# Shaping a Minibinder Against a Head Decoration Protein

A tyrosine near the N terminus is the most distinctive residue of this site on a head decoration protein from Rhizobiaceae: it projects from an extended strand and is surrounded by side chains of a 93-residue minibinder. All structures and binding effects described here are computed, and none has been tested experimentally.

Target sequence: MVYTAPKLAGNFVLVEVHEILSRDEYTLKQDAAEYKVGTLVISEYATGAKTGKYVRATQTLVDAEAGADFAVVFDNVDASAADTKAAVFHQLGVVKGANLVLDASITVAETKALLAKQTIKVL

Starting binder sequence: GEYQTLYLFPDSSGRIDKALLDYDGDDYLLFELDSSSSNKATTYYVDKDGDREYLASNDTYEYDEDEDTFTIKFFGSYSSTPYLTITFKRTSN

Predicted starting complex, target first:
């Protein structure tokens, strides 16, 4: 027997240790393109310091700032009109690599190394 | 949007005893379903080689006969609130 459901918020999560620890609310920087569920984001830097906002991770941004932190967008977010607070998965769990939404410059293998630093296993 | 597919399998008595999420991919989730009063599921990740990795034993399931829906709730080790609830509807095949 076969059943279906739409892919929903958190479709990349395989294990979440606890929602109070694993999830947080981050500010996603304004972007004309929707942040899809599973999008890898990176802390934005300006003048050598974190701005408090997050943007789509690219290899250039990863290489630019060794102190950057990462998160995975939990649900689709329309930030086209303004910077938008959104739920993210940022630590303590296991995620399905195939369900991550990655910029073309970043591989699942690189993402695995980056997320391991935040105690997120990528399968 | 995109969809995810759950395959339900009966045992020899006709009771559904396992479910596979996205079985048609290279890797998938396996739910071994316990028909106890708590309707517990043990959840494994199965890789492309068929090797399974234990993920959780706190997840629950429910079949609604009136709606023909199958619901899986996913729990963290120390939470009584599910961090994810997915309700699957039967396809026409």
């Amino acid at each position: 027997m076969v059943y279906t459901a739409p892919k929903l918020a958190g479709n990349f999560v395989l294990v979440e240790v606890h929602e109070i620890l694993s999830r947080d609310e981050y500010t996603l920087k304004q972007d004309a393109a929707e942040y899809k569920v599973g999008t890898l984001v990176i802390s934005e830097y300006a003048t050598g310091a974190k701005t408090g906002k997050y943007v789509r991770a690219t290899q250039t941004l990863v290489d630019a700032e060794a102190g950057a932190d990462f998160a995975v967008v939990f649900d689709n977010v329309d930030a086209s009109a303004a910077d938008t607070k959104a739920a993210v998965f940022h630590q303590l769990g296991v995620v399905k690599g195939a369900n991550l939404v990655l910029d073309a410059s970043i591989t699942v293998a690189e993402t695995k190394a980056l997320l391991a630093k935040q105690t997120i296993k990528v399968l | 949007g995109e969809y995810q597919t759950l395959y339900l399998f009966p045992d020899s008595s006709g009771r559904i005893d396992k479910a596979l999420l996205d079985y048609d991919g290279d890797d998938y989730l396996l739910f071994e379903l316990d028909s106890s009063s708590s309707n517990k599921a043990t959840t494994y990740y199965v890789d492309k080689d068929g090797d399974r990795e234990y993920l959780a034993s706190n997840d629950t399931y429910e079949y609604d006969e009136d709606e023909d829906t199958f619901t899986i709730k996913f729990f963290g080790s120390y939470s009584s609130t599910p961090y994810l609830t997915i309700t699957f509807k039967r396809t026409s095949n």

That tyrosine, target Y3, lies in a segment that pairs through its backbone with binder strands 1 and 8. Elsewhere, the binder covers target V13, L14, V15 and L123 and forms salt bridges with target K96 and K121. Each round mutates the parent sequence, meaning the best design so far, and only improvements are carried forward.

## 1. T to N at position 69

The complex with the T to N variant is predicted to hold as tightly as that with the parent sequence. Both side chains, on strand 7, only graze target Y3, so the exchange probably alters little. Threonine stays.

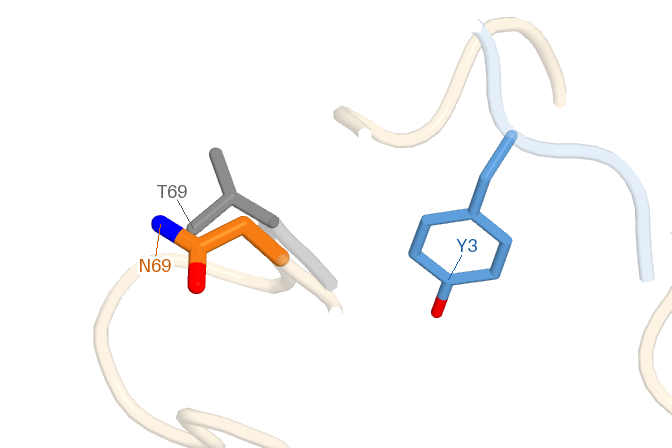
T to N at position 69 near target Y3, with the old side chain gray, the new one orange and the target blue. The close-ups each come from a single predicted structure, whose polar contacts are dashed; the text follows the consensus of the predictions, so the two can differ.

## 2. L to Q at position 8

When binding is modeled for the L to Q variant, the result is parity with the parent sequence. Glutamine preserves this strand 1 position's backbone hydrogen bond with target M1 and its packing against target Y3, although binder T91 loses its packing against target V2. Leucine is retained.

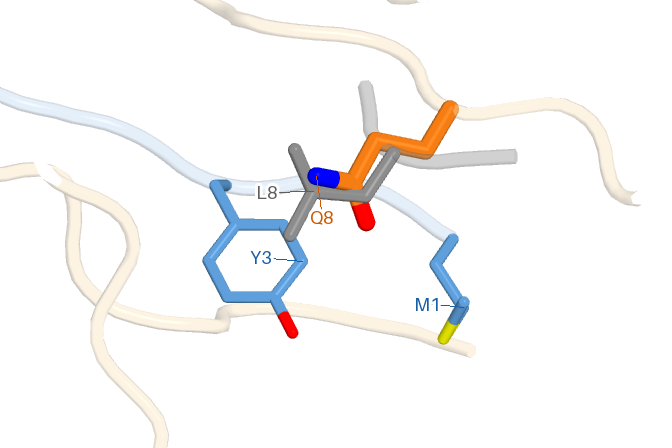
L to Q at position 8, with target M1 and Y3.

## 3. S to A at position 79

Per the model, binding after the S to A mutation moves neither up nor down. This loop residue merely brushes target H18 in either form, and binder T91 gives up packing against target T4 without evident cost. Serine remains.

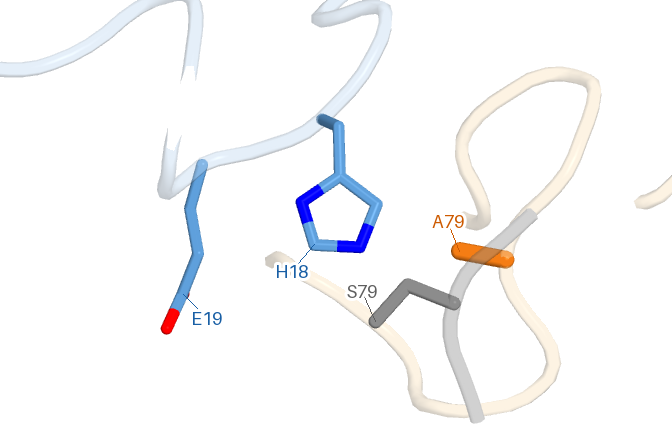
S to A at position 79, with target H18 and E19.

## 4. Q to A at position 4

Predicted affinity following the Q to A mutation turns out lower. Glutamine on strand 1 pairs with the backbone of target A5, packs against target A5 and K7, and hydrogen-bonds to the backbone of target P6. The variant cannot be placed reliably, so lost side-chain contacts are only a plausible explanation. Glutamine is kept.

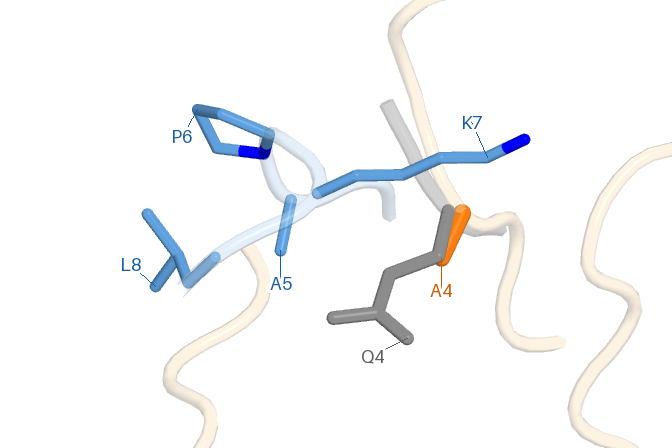
Q to A at position 4, with target A5, P6, K7 and L8.

## 5. E to I at position 2

The E to I variant is expected to bind the target about as well as the parent sequence. This loop position meets target K7 through a main-chain hydrogen bond, which either residue supplies. Glutamate stays.

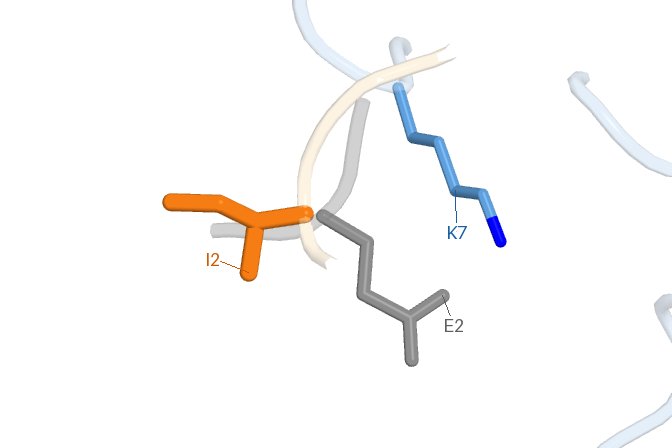
E to I at position 2, beside target K7.

## 6. S to I at position 77

The computed verdict on S to I is improved binding. Serine only skims target V17, whereas isoleucine forms a backbone hydrogen bond with it. The branched, nonpolar side chain may settle the loop where the main chains can pair. Although binder T91 no longer packs against target V2, the variant becomes the parent sequence.

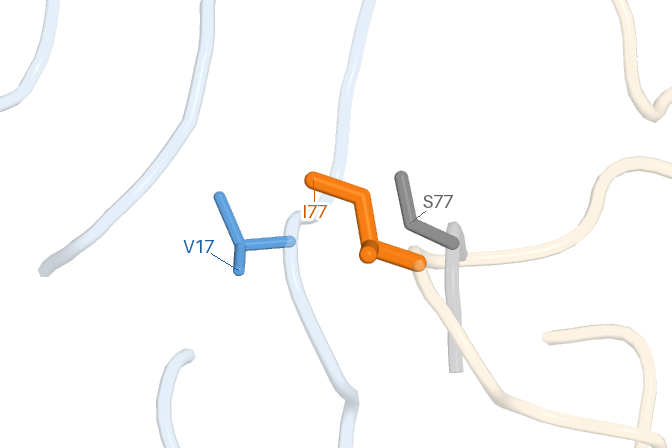
S to I at position 77, beside target V17.

## 7. Y to N at position 45

The modeled complex with the Y to N variant is about as tight as that with the parent sequence. On strand 4, asparagine still rests against target L123 and adds a hydrogen bond to target K96. New packing appears elsewhere, while binder Y83 loses its hydrogen bond to target R23, so the changes may offset one another. Tyrosine remains.

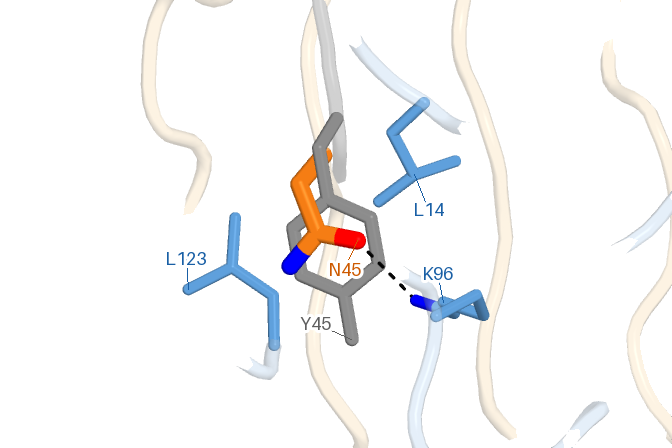
Y to N at position 45, with target L14, K96 and L123.

## 8. L to M at position 84

For the L to M variant, the binding prediction is a gain over the parent sequence. Leucine on strand 8 lightly contacts target L8 and A9, and methionine just as lightly contacts target A9, G10 and V13. Binder S92 gains a backbone hydrogen bond with target V2, but the local contacts do not clearly explain the gain. Methionine is carried forward.

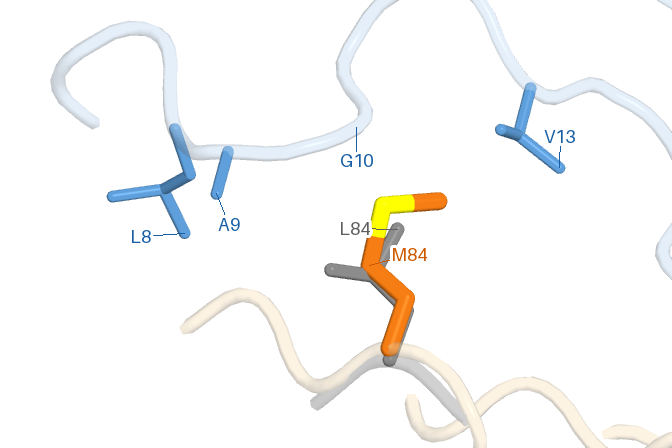
L to M at position 84, with target L8, A9, G10 and V13.

## 9. F to V at position 88

Per the model, binding after the F to V mutation moves sharply downward. Phenylalanine on strand 8 lies across target Y3, T4 and A5, while the variant yields no dependable bound arrangement. Valine is presumably too small to replace the ring's broad surface, and phenylalanine is kept.

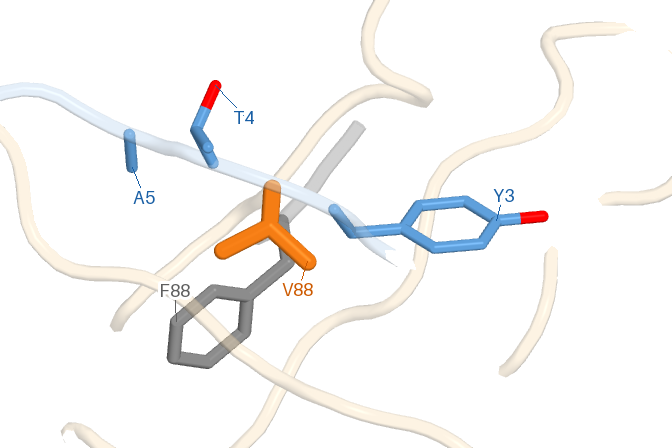
F to V at position 88, with target Y3, T4 and A5.

## 10. R to I at position 90

Computed affinity following the R to I mutation turns out lower. Arginine on strand 8 lies against target M1 and Y3, but isoleucine keeps only Y3, and binder S92 loses its backbone bond with target V2. The shorter side chain seems unable to reach the target's terminus. Arginine stays.

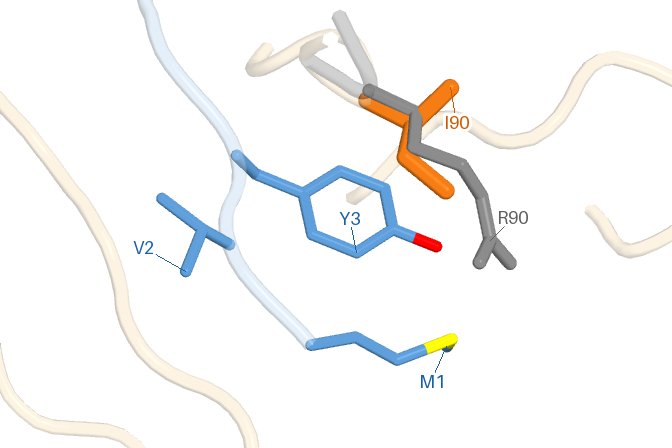
R to I at position 90, with target M1, V2 and Y3.

## 11. A to K at position 56

The A to K variant is predicted to bind the target better. Alanine on strand 5 makes no consistent contact, whereas lysine is long enough to donate a hydrogen bond to the backbone of target L14. Binder I77 also gains packing against target V15 and V17 and backbone pairing with target E16. These additions apparently outweigh the contacts binder Y83 loses with target L14, V15 and R23. Lysine enters the parent sequence.

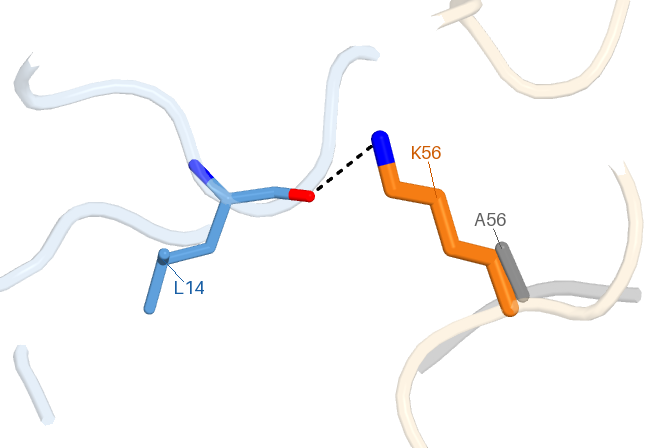
A to K at position 56, beside target L14.

## 12. L to W at position 55

The modeled verdict on L to W is greatly reduced binding. Leucine on strand 5 sits against target L14 and V15, while tryptophan finds no lasting contact. The salt bridge from binder E53 to target K121 disappears, as do the contacts of binder K56 with target L14 and binder I77 with target V17. The bulky ring probably cannot fit and disturbs its neighbors. Leucine is retained.

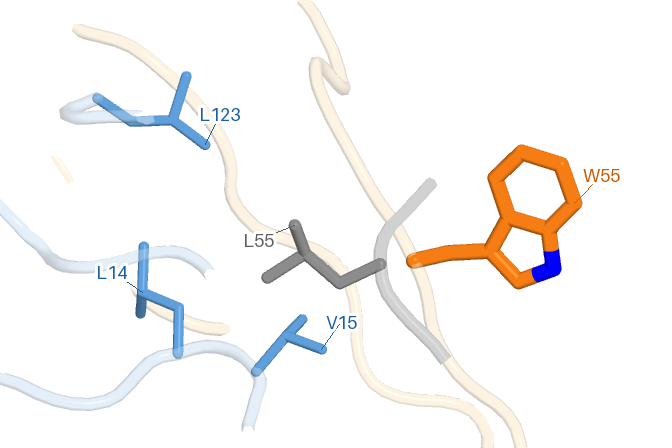
L to W at position 55, with target L14, V15 and L123.

## 13. K to Y at position 89

The target is expected to hold the K to Y variant as tightly as it holds the parent sequence. Both residues pair with the backbone of target T4 from strand 8. Added contacts from binder T91 and S92 to target T4 and V2 bring no clear benefit, and lysine remains.

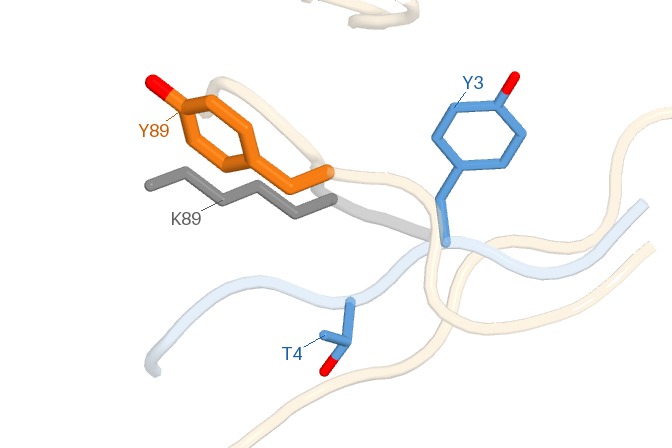
K to Y at position 89, with target Y3 and T4.

## 14. I to Q at position 86

When binding is computed for the I to Q variant, the result is a gain over the parent sequence. Glutamine on strand 8 keeps isoleucine's packing against target L8, extends to target A5 and hydrogen-bonds to the backbone of target P6. Binder Q4 relinquishes its own bond to P6, and binder Y83 stops packing against target E16. An amide on a flexible stem seems to suit this mix of nonpolar surface and exposed backbone. Glutamine is adopted.

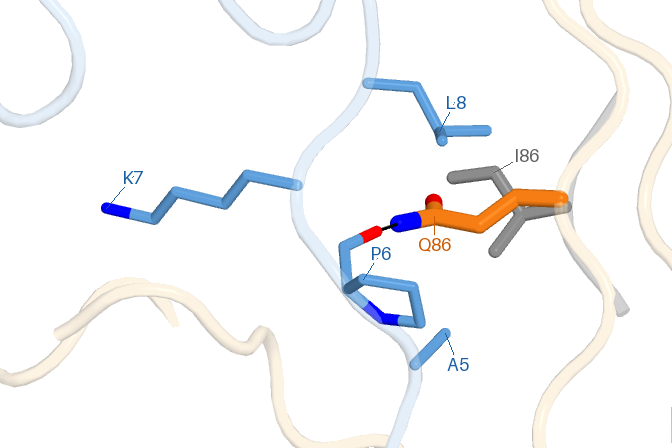
I to Q at position 86, with target A5, P6, K7 and L8.

## 15. R to F at position 90

Per the model, binding after the R to F mutation holds level. Phenylalanine covers target M1 and Y3, as arginine does and isoleucine does not, suggesting that reach matters more than charge here. Arginine is kept.

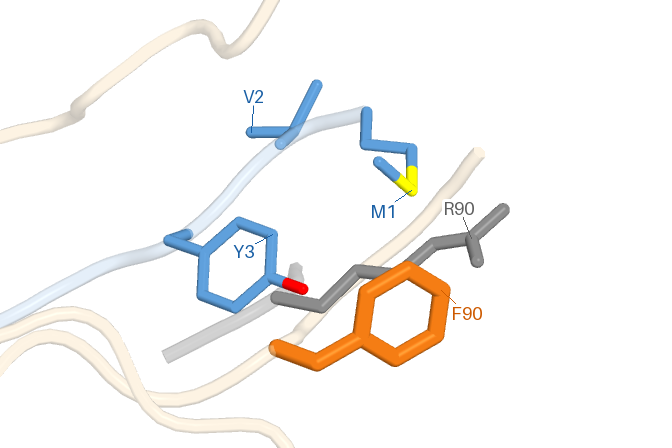
R to F at position 90, with target M1, V2 and Y3.

## 16. Y to I at position 23

Modeled affinity following the Y to I mutation turns out lower. This loop tyrosine rests against target K96 and N99, while isoleucine retains only K96. New packing by binder Y45 and Y83, against target L14 and E16 respectively, apparently fails to make up for the missing ring. Tyrosine stays.

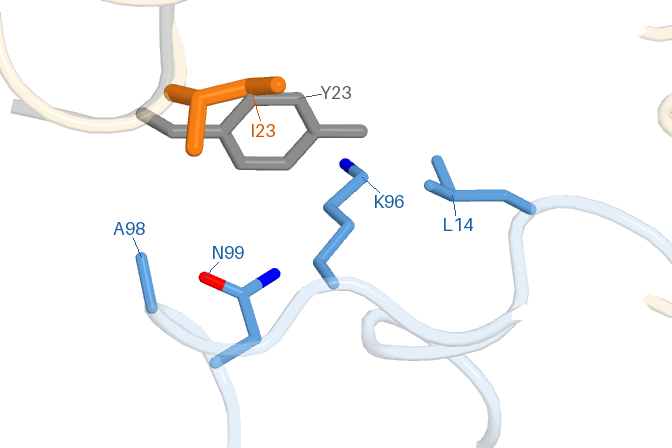
Y to I at position 23, with target L14, K96, A98 and N99.

## 17. Y to F at position 23

The Y to F variant is predicted to bind about as well as the parent sequence. Phenylalanine also loses target N99, but keeps target K96 and picks up target L14. Set beside the isoleucine result, this suggests that the aromatic ring matters more than the hydroxyl or the N99 contact. Tyrosine again remains.

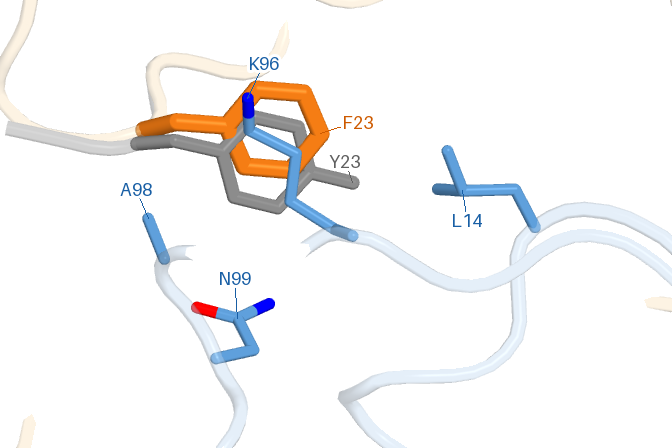
Y to F at position 23, with target L14, K96, A98 and N99.

## 18. Y to H at position 83

The predicted verdict on Y to H is unchanged binding. Both rings pack against target V13 from strand 8. Histidine lacks tyrosine's hydrogen bond to that residue's backbone but adds contact with target E16, possibly an even trade. Tyrosine is retained.

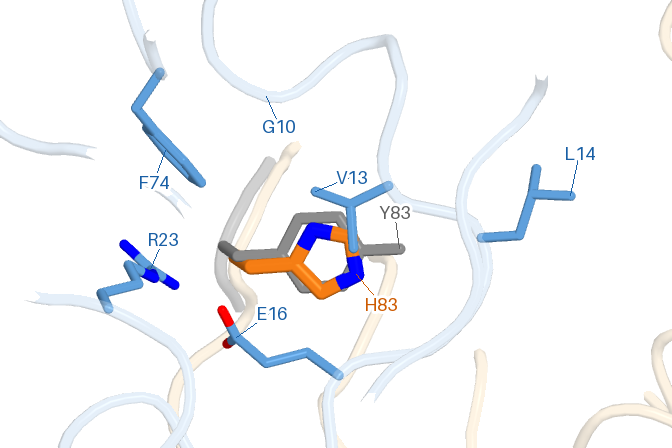
Y to H at position 83, with target residues including V13, L14 and E16.

## 19. K to N at position 89

The complex with the K to N variant is computed to be as tight as that with the parent sequence. The backbone bond with target T4 persists, as it does with tyrosine, implying that this position acts chiefly through its main chain. Lysine stays.

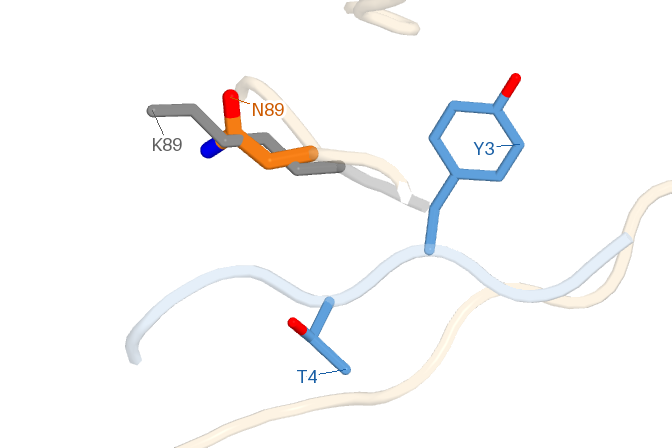
K to N at position 89, with target Y3 and T4.

## The resulting design and what the target favors

The best design combines S to I at position 77, L to M at position 84, A to K at position 56 and I to Q at position 86. It is predicted to bind far better than the starting binder, and its interface is modeled with confidence.

Final binder sequence: GEYQTLYLFPDSSGRIDKALLDYDGDDYLLFELDSSSSNKATTYYVDKDGDREYLKSNDTYEYDEDEDTFTIKFFGIYSSTPYMTQTFKRTSN

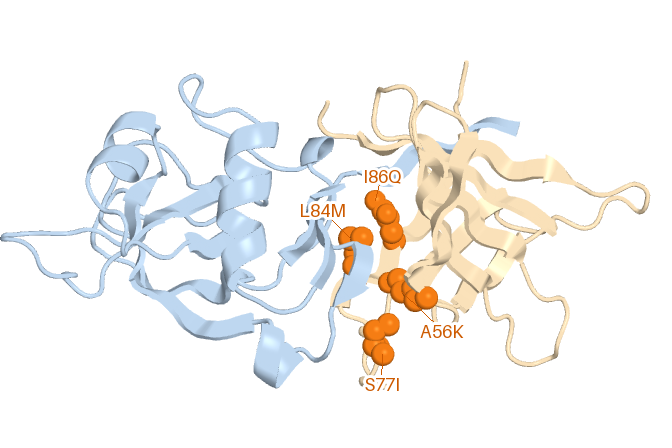
The final complex, with the target pale blue, the binder pale orange and side chains that differ from the start as orange spheres.

The predictions favor a binder that pairs with the target's N-terminal strand through strands 1 and 8 and covers it with sizable side chains. On the binder, this means phenylalanine at 88 against target Y3, arginine or phenylalanine at 90 to reach target M1, and glutamines at 4 and 86 around target A5 to L8. Methionine is preferred to leucine at binder position 84, where it lies against target L8 and N11 in the final model.

Along target L14 to V17, the predictions favor aliphatic packing combined with hydrogen bonds to the backbone, supplied by binder L55, K56 and I77. An aromatic ring at binder position 23 suits the surface around target K96. Binder positions 2 and 89, which engage through the main chain, tolerate the substitutions tried, as do 8, 45, 69, 79 and 83.

The largest predicted losses come from shrinking binder F88 to valine and enlarging binder L55 to tryptophan. Alanine at position 4 and isoleucine at 23 or 90 are also best avoided.